# Designing a minibinder against an Oleiphilus FeoA-like protein

The target is a ferrous iron transporter FeoA-like domain-containing protein from unclassified Oleiphilus.

Target sequence: MTQSLSMDRLSEGQNATITQISGGKSLARKMIGLGLRVGGEVCLLQRRRHGLVLANRGTRIALGDSIARHLKVSPC

Starting binder: SEEEAEKELRRIYEKFAETGEDEFSTSVPTNGDPNLFDLIMRGLEEFVEELEEELKDSKPEAIVAATAKESKEEGRIYIKMIAPSSAVKKVLQ

Predicted structure:
Amino acid sequence: MTQSLSMDRLSEGQNATITQISGGKSLARKMIGLGLRVGGEVCLLQRRRHGLVLANRGTRIALGDSIARHLKVSPC
Amino acid sequence: SEEEAEKELRRIYEKFAETGEDEFSTSVPTNGDPNLFDLIMRGLEEFVEELEEELKDSKPEAIVAATAKESKEEGRIYIKMIAPSSAVKKVLQ
């Protein structure tokens, strides 16, 4: 049984699949525009004081704290 | 170079602020500089942090993000940013 985790629980360098985007349709649409969607794979590259840095295929993504809290993932 | 990256980032942020919109997409040439992508991305990461700090007390639910992708075939870096226009303007001051 695969467990969905907050982004807070991933380690730097860990790959994961996005399982849930909360916060409504407007936020989900913005996330898709950034290359983040349910079923998509990301790698946590770095935790910063006020956000996260992810990789998705060839794109690097800096997320602020508020948006990062809306993502749940399943470690690969 | 660091100076080139800082100059391009300042120009990008000013154009973003000028639009008055919360989303902005652009691209910049690499001009053959193998380090420009990493420098641009580092600057974007720092800018996201500055925006979060500006917004944490006034608009804690605000959406702040930036992406960068390099196309070596085209010699360009594609950038997308999302943030409240008011915060972008304030951080630039």

All structures and binding effects here are predicted by computation, not measured in a laboratory.

## 1. Charges in the strands and helix

What happens when the starting binder, our first template, receives E23Q, E49D, A65R and A66D? Predicted binding is much weaker, and the template stays. No reliable pose emerges, so contacts cannot single out a cause. One possibility is that charges suit strand 2 poorly here: Ala65 originally rests against the target's Leu34, and Ala66 pairs with the backbone of its Ala62.

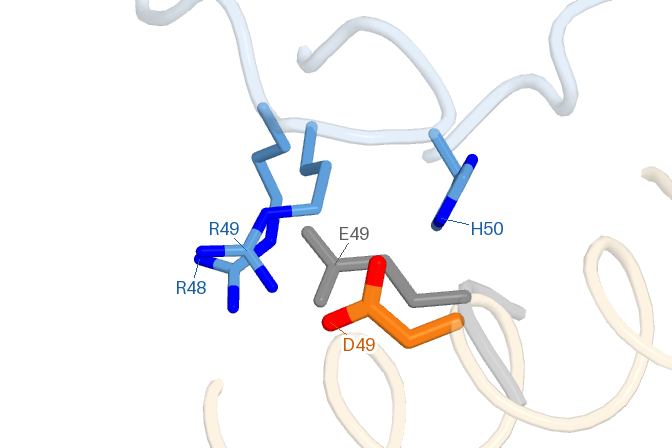
E49D, overlaid on the earlier pose near target Arg48, Arg49 and His50, with the old side chain gray, the new one orange and target residues blue. These views use one predicted model apiece and draw its polar contacts as dashes; the text follows the consensus of the predictions, so the two can differ.

## 2. Two acids in helix 2

How does E49D fare alongside E52K? The pair is predicted to be beneficial and becomes the template. Glu52 sat close to the target's Asp65, acid against acid. Lys52 replaces that repulsion with a salt bridge and hydrogen-bonds to target Ser66, a plausible source of the gain. The shorter Asp49 keeps the salt bridge to target Arg48.

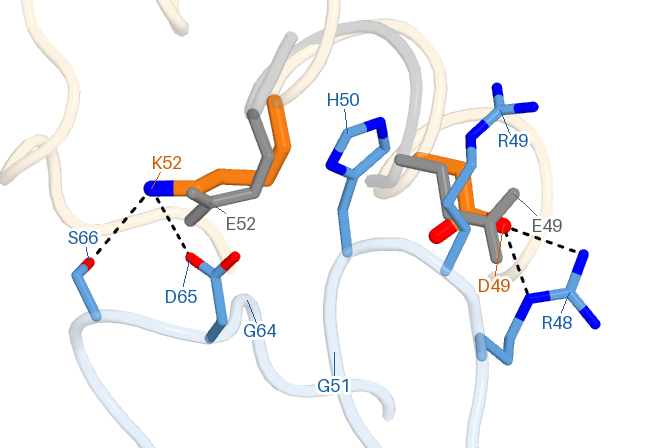
E52K and E49D beside target Arg48, His50, Asp65 and Ser66.

## 3. Two charge reversals

What follows from E23K, E46V, A65S and K80E? This candidate is predicted to be strongly deleterious and is dropped. Reversing the charge at position 23 in strand 1 removes a salt bridge to target Lys30. Ser65 and Glu80 both lose their packing against target Leu34, whose hydrocarbon side chain offers polar groups little. Position 46 remains peripheral.

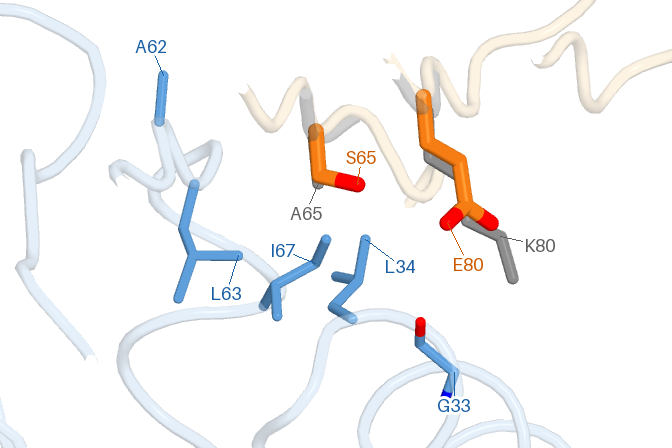
A65S and K80E near target Gly33, Leu34 and Leu63.

## 4. An amide and a hydroxyl

What do E45Q and V64S do? Predicted binding is weaker, so neither is kept. In helix 2, Gln45 trades a salt bridge with target Arg48 for a hydrogen bond. Ser64 preserves backbone pairing with target Gly64, although serine generally favors strands less than valine does. The binder's Val48 also loses contact with target Ala62.

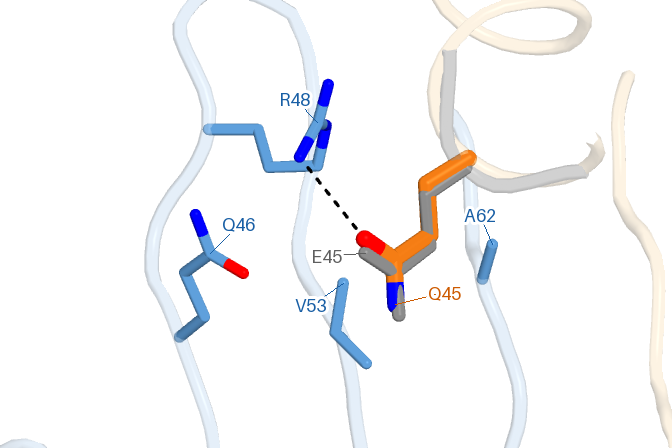
E45Q beside target Arg48 and Val53.

## 5. The loop before strand 2

How does the loop respond to E61D and I63E? The pair is predicted to be neutral, leaving the template unchanged. Asp61 maintains the salt bridge to target Arg69. Glu63 gives up packing on target Leu27 and forms a salt bridge with target Lys30, but the binder's Glu23 loses its own bridge to that lysine. Gains and losses may simply cancel.

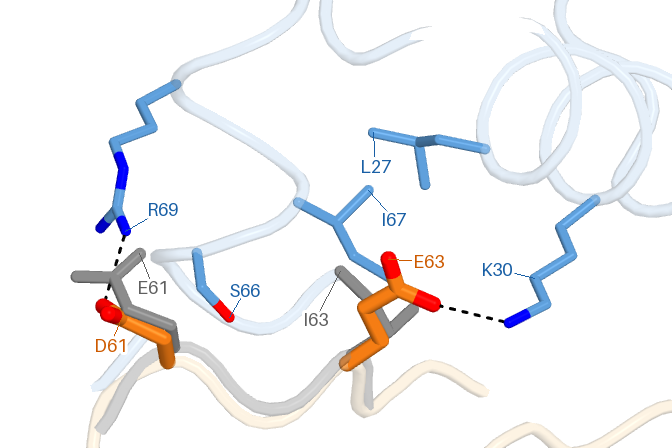
I63E and E61D near target Leu27, Lys30 and Arg69.

## 6. Alanines and charged side chains

What if I63E comes with E45A, T67A and K69R? Predicted binding is stronger, and all four enter the template. This time Glu63 bridges to target Lys30 while still packing on Leu27 and Ile67, and the binder's Glu23 finds target Arg29. Ala67 keeps threonine's contacts with target Leu34 and Ile61 without bringing a hydroxyl to that nonpolar patch, while Arg69 still rests on target Thr59.

Ala45 gives up the salt bridge to target Arg48, so that bridge appears dispensable. No single substitution can be credited.

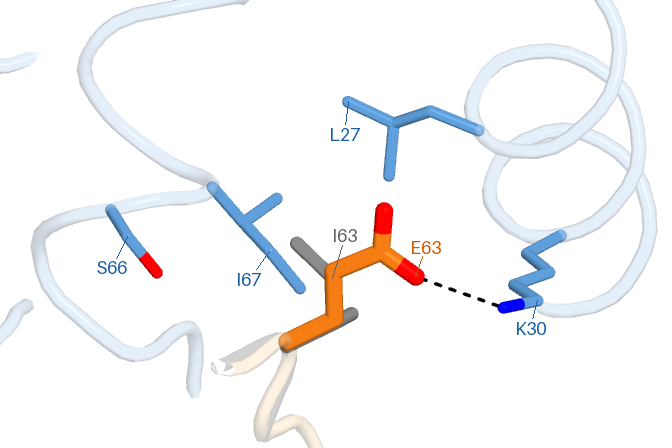
I63E among target Leu27, Lys30 and Ile67.

## 7. An aromatic ring in helix 2

What comes of A45F, D49T, E61R and E70D? The set is predicted to be very harmful and is discarded. The pose shifts, with Phe45 lying against target His50 and Ala62 instead of Arg48. Thr49 and Arg61 forfeit salt bridges to target Arg48 and Arg69, respectively. A new bridge from Asp70 to target Arg60 apparently cannot compensate.

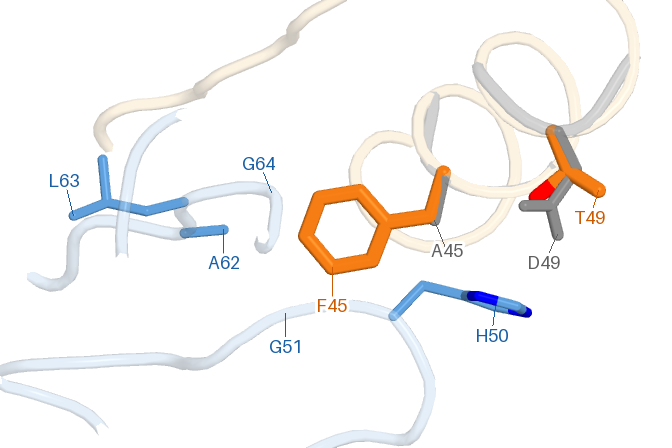
A45F and D49T near target His50, Ala62 and Leu63, with the old binder overlaid on the new pose.

## 8. Small polar residues

How do E23N, E53S, P60D and A65S compare with the template? They are predicted to be deleterious together and are not kept. Asn23 loses the salt bridge to target Arg29, and Ser53 the hydrogen bond to target His50. Ser65 still touches target Leu63. Asp60 makes little contact, but its neighbor Glu61 loses target Arg69. These missing polar links probably contribute.

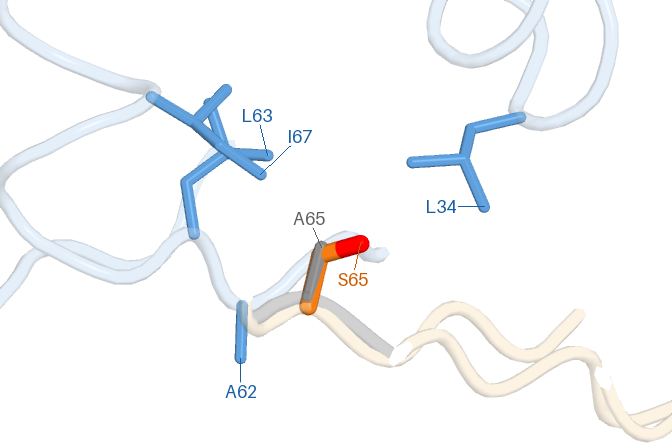
A65S near target Leu34 and Leu63.

## 9. Changes across helix 2 and strand 2

What is the effect of M41Y, K52A, A67P and R69K? Predicted binding falls sharply, and the template stands. Ala52 cannot supply lysine's bonds to target Asp65 and Ser66, and Tyr41 exchanges target Ile61 for Val53. Pro67 retains its packing, but proline lacks a backbone NH and may distort the strand. Lys69 touches target Thr59 just as arginine did.

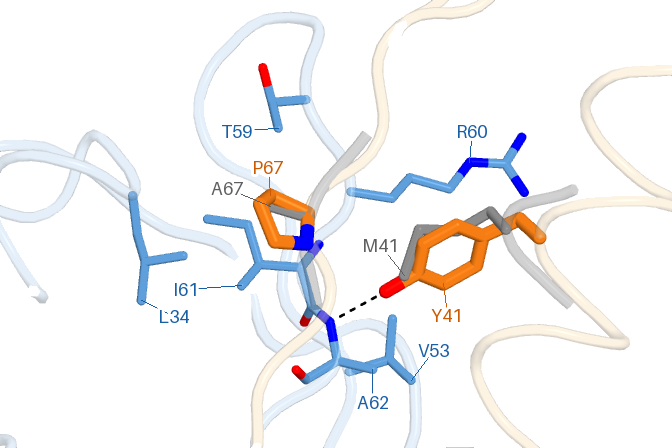
M41Y and A67P near target Leu34, Val53, Arg60 and Ile61.

## 10. Larger aliphatic side chains

What happens with A45L and A65I? The pair is predicted to be highly deleterious and is set aside. Both touch more of the target: Leu45 adds Val53 and Ala62, and Ile65 adds Met31, Leu34 and Ile67. However, the binder's Glu23 loses target Arg29 and Lys30, and its Met41 loses target Ile61. The added bulk may disturb how the two surfaces fit.

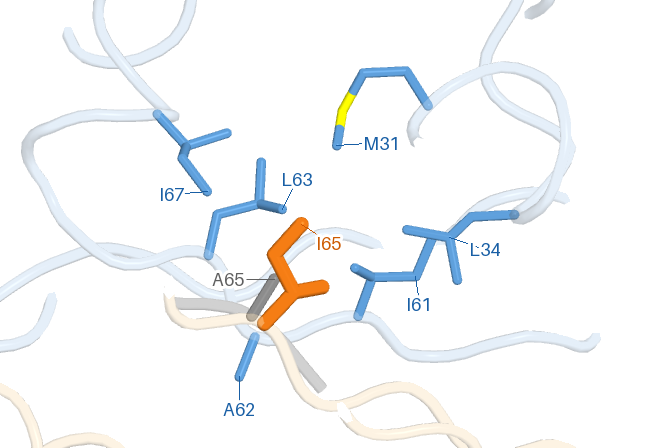
A65I among target Met31, Leu34, Leu63 and Ile67.

## 11. Acids in strands 1 and 2

How does the binder take E23D and A66E? Predicted binding is far weaker, so both are dropped. The binder docks differently: Glu66 pairs with the backbone of target Gly64, whereas Ala66 paired with Ala62, and Asp23 bridges to target Lys30 instead of Arg29. Both candidates with an acid at 66 lose the original pose, suggesting that this position tolerates one poorly.

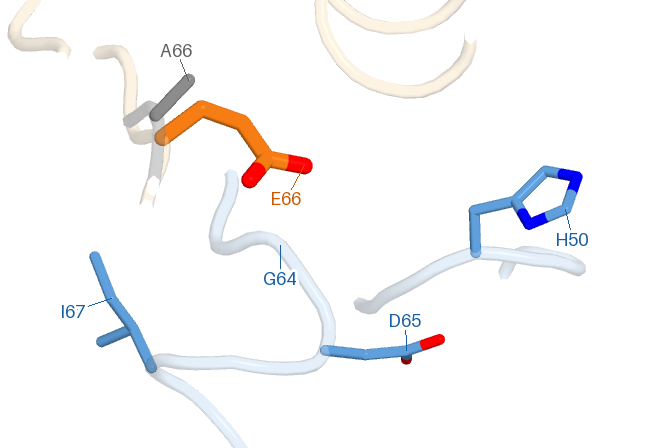
A66E near target His50, Gly64 and Asp65, with the old binder overlaid on the new pose.

## 12. Three charged positions and a proline

What do E23D, D49E, E53R and A65P bring? They are predicted to be very harmful, and the template is retained. In another altered pose, Glu49 misses target Arg48 and Arg53 makes no lasting contact. Pro65 meets target Leu27 and Ile67 instead of Leu63. A proline between two positions that pair with the target's backbone plausibly disrupts that pairing.

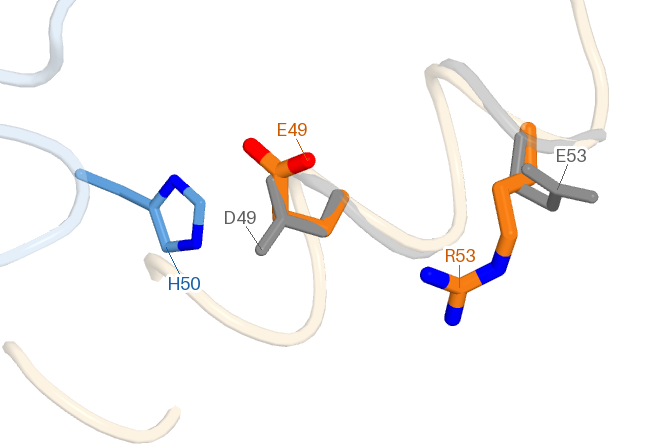
D49E and E53R near target His50, with the old binder overlaid on the new pose.

## 13. Acids at 49, 62 and 67

Where do E23P, D49E, A62D and A67E lead? Predicted binding is much weaker, and none is carried forward. Glu49 and Asp62 keep their links to target Arg48 and Ser66, respectively, but Pro23 loses the bridge to target Arg29. Glu67 places a charge against target Leu34 and Ile61, where shedding its surrounding water is likely to be costly.

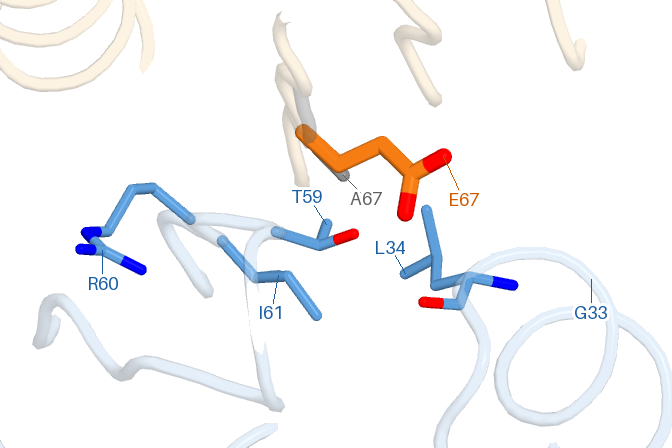
A67E beside target Leu34, Thr59 and Ile61.

## 14. Exchanging nonpolar residues

What results from M41L, D49E, A67V and I82A? The combination is predicted to be strongly deleterious and is discarded. Leu41 touches only target Arg60, whereas the longer methionine also reached Ile61 and Ala62. In strand 3, Ala82 loses isoleucine's packing on target Lys30 and Leu34. Glu49 and Val67 keep their main partners, so lost packing is a likely contributor.

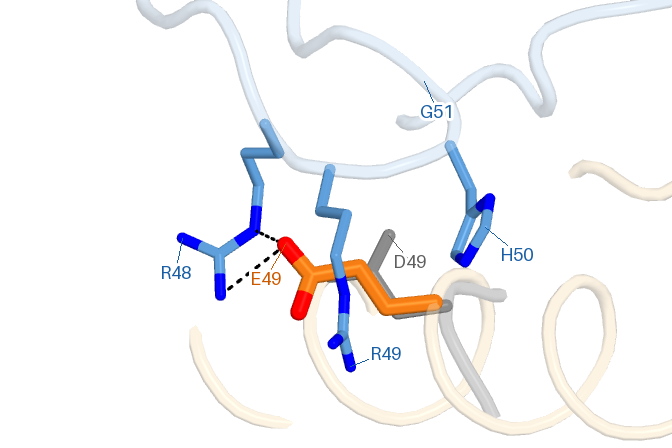
D49E beside target Arg48, Arg49 and His50.

## 15. Around the end of helix 2

How do K52R, E53M, E61H and A68G perform? They are predicted to be harmless but offer no gain, so the template stays. Arg52 preserves the bridge to target Asp65, though it approaches the like-charged Arg69. Met53 packs on target His50 in place of a hydrogen bond, and Gly68 maintains backbone pairing with target Arg60. His61 loses the bridge to target Arg69, which therefore seems optional.

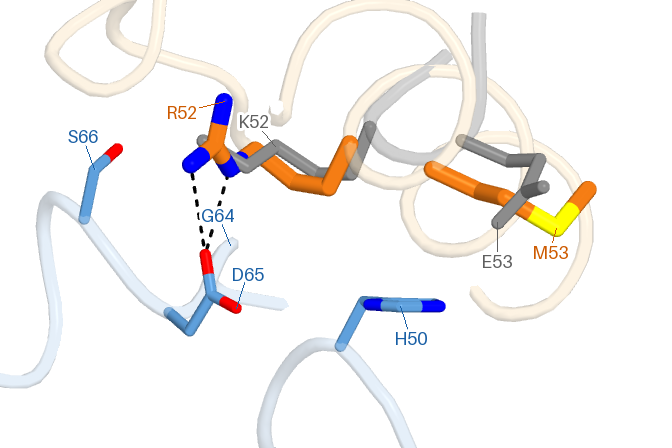
K52R and E53M near target His50 and Asp65.

## 16. Serine, glycine and two other swaps

What if K52R accompanies F37L, A45S and A67G? Predicted binding is about the same, and the template is unchanged. In helix 2, Leu37 still packs on target Arg60, Ser45 on Arg48, and Arg52 again bridges to target Asp65. Gly67 only grazes target Leu34 and Ile61, suggesting that this position need not fill much space.

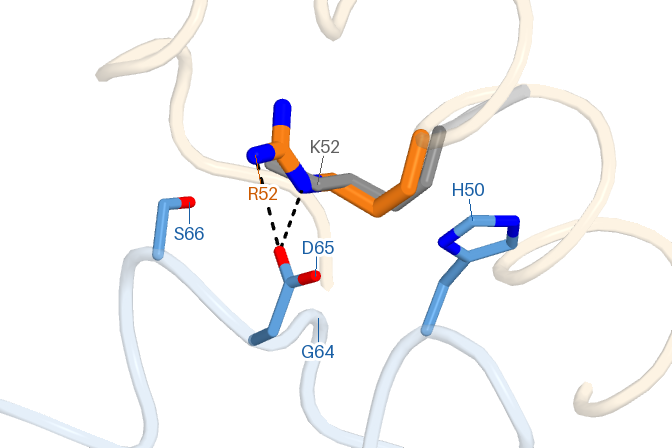
K52R beside target His50, Asp65 and Ser66.

## 17. Arginines at 41 and 68

How does a candidate with M41R, D49E, A68R and E70D fare? It is predicted to be very harmful and is dropped. Arg41 loses all of methionine's packing on target Arg60, Ile61 and Ala62. Arg68 keeps its backbone bond but brings a positive charge near target Arg60, so repulsion may add to the loss. Glu49 still bridges to target Arg48, and Asp70 remains peripheral.

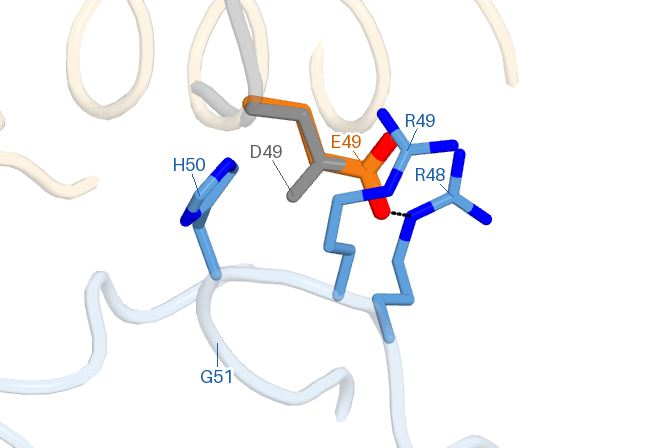
D49E near target Arg48 and His50.

## 18. Nonpolar bulk in strands 2 and 3

What do A65L and I82F do together? The pair is predicted to be neutral and is not adopted. Leu65 adds contacts with target Leu34 and Ile67, while Phe82 keeps target Lys30 but loses Leu34. The binder's Glu23 also loses its contacts. Position 65 can evidently hold a larger side chain in this setting, so size alone does not explain the result with A45L and A65I.

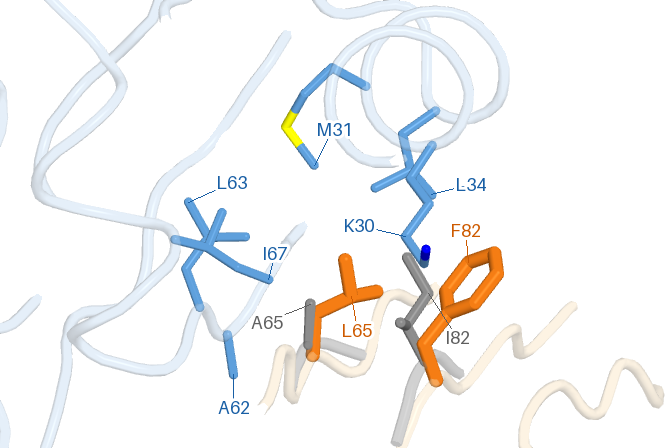
A65L and I82F near target Lys30, Leu34, Leu63 and Ile67.

## What this target wants from a binder

The best design overall is candidate 6, which carries E45A, E49D, E52K, I63E, T67A and K69R and is predicted to bind more strongly than the starting binder.

Final binder: SEEEAEKELRRIYEKFAETGEDEFSTSVPTNGDPNLFDLIMRGLAEFVDELKEELKDSKPEAEVAAAARESKEEGRIYIKMIAPSSAVKKVLQ

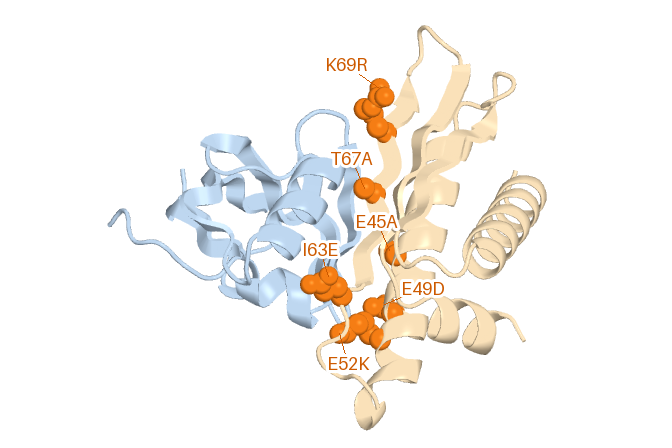
The final complex, with the target pale blue, the binder pale orange and side chains that differ from the start as orange spheres.

The predictions favor a binder strand whose positions 64, 66 and 68 pair with the backbone of target Gly64, Ala62 and Arg60. Alanine suits 66, a small uncharged residue suits 67, and alanine or leucine fits at 65. Met41 and a large nonpolar residue at 82 provide packing on either side, while alanine or serine fits at 45.

Around this core, the predictions favor complementary charges: lysine or arginine at 52 for target Asp65, an acid at 49 for target Arg48, and glutamates at 23 and 63 for target Arg29 and Lys30. Positions 37, 53 and 61 appear more forgiving.

The changes to avoid, judging from these predictions, are prolines or charges at 65 and 67, acids at 66, bulky residues at 45, arginines facing target Arg60, and replacing Met41. Since every candidate combines substitutions, these preferences are inferences rather than isolated effects.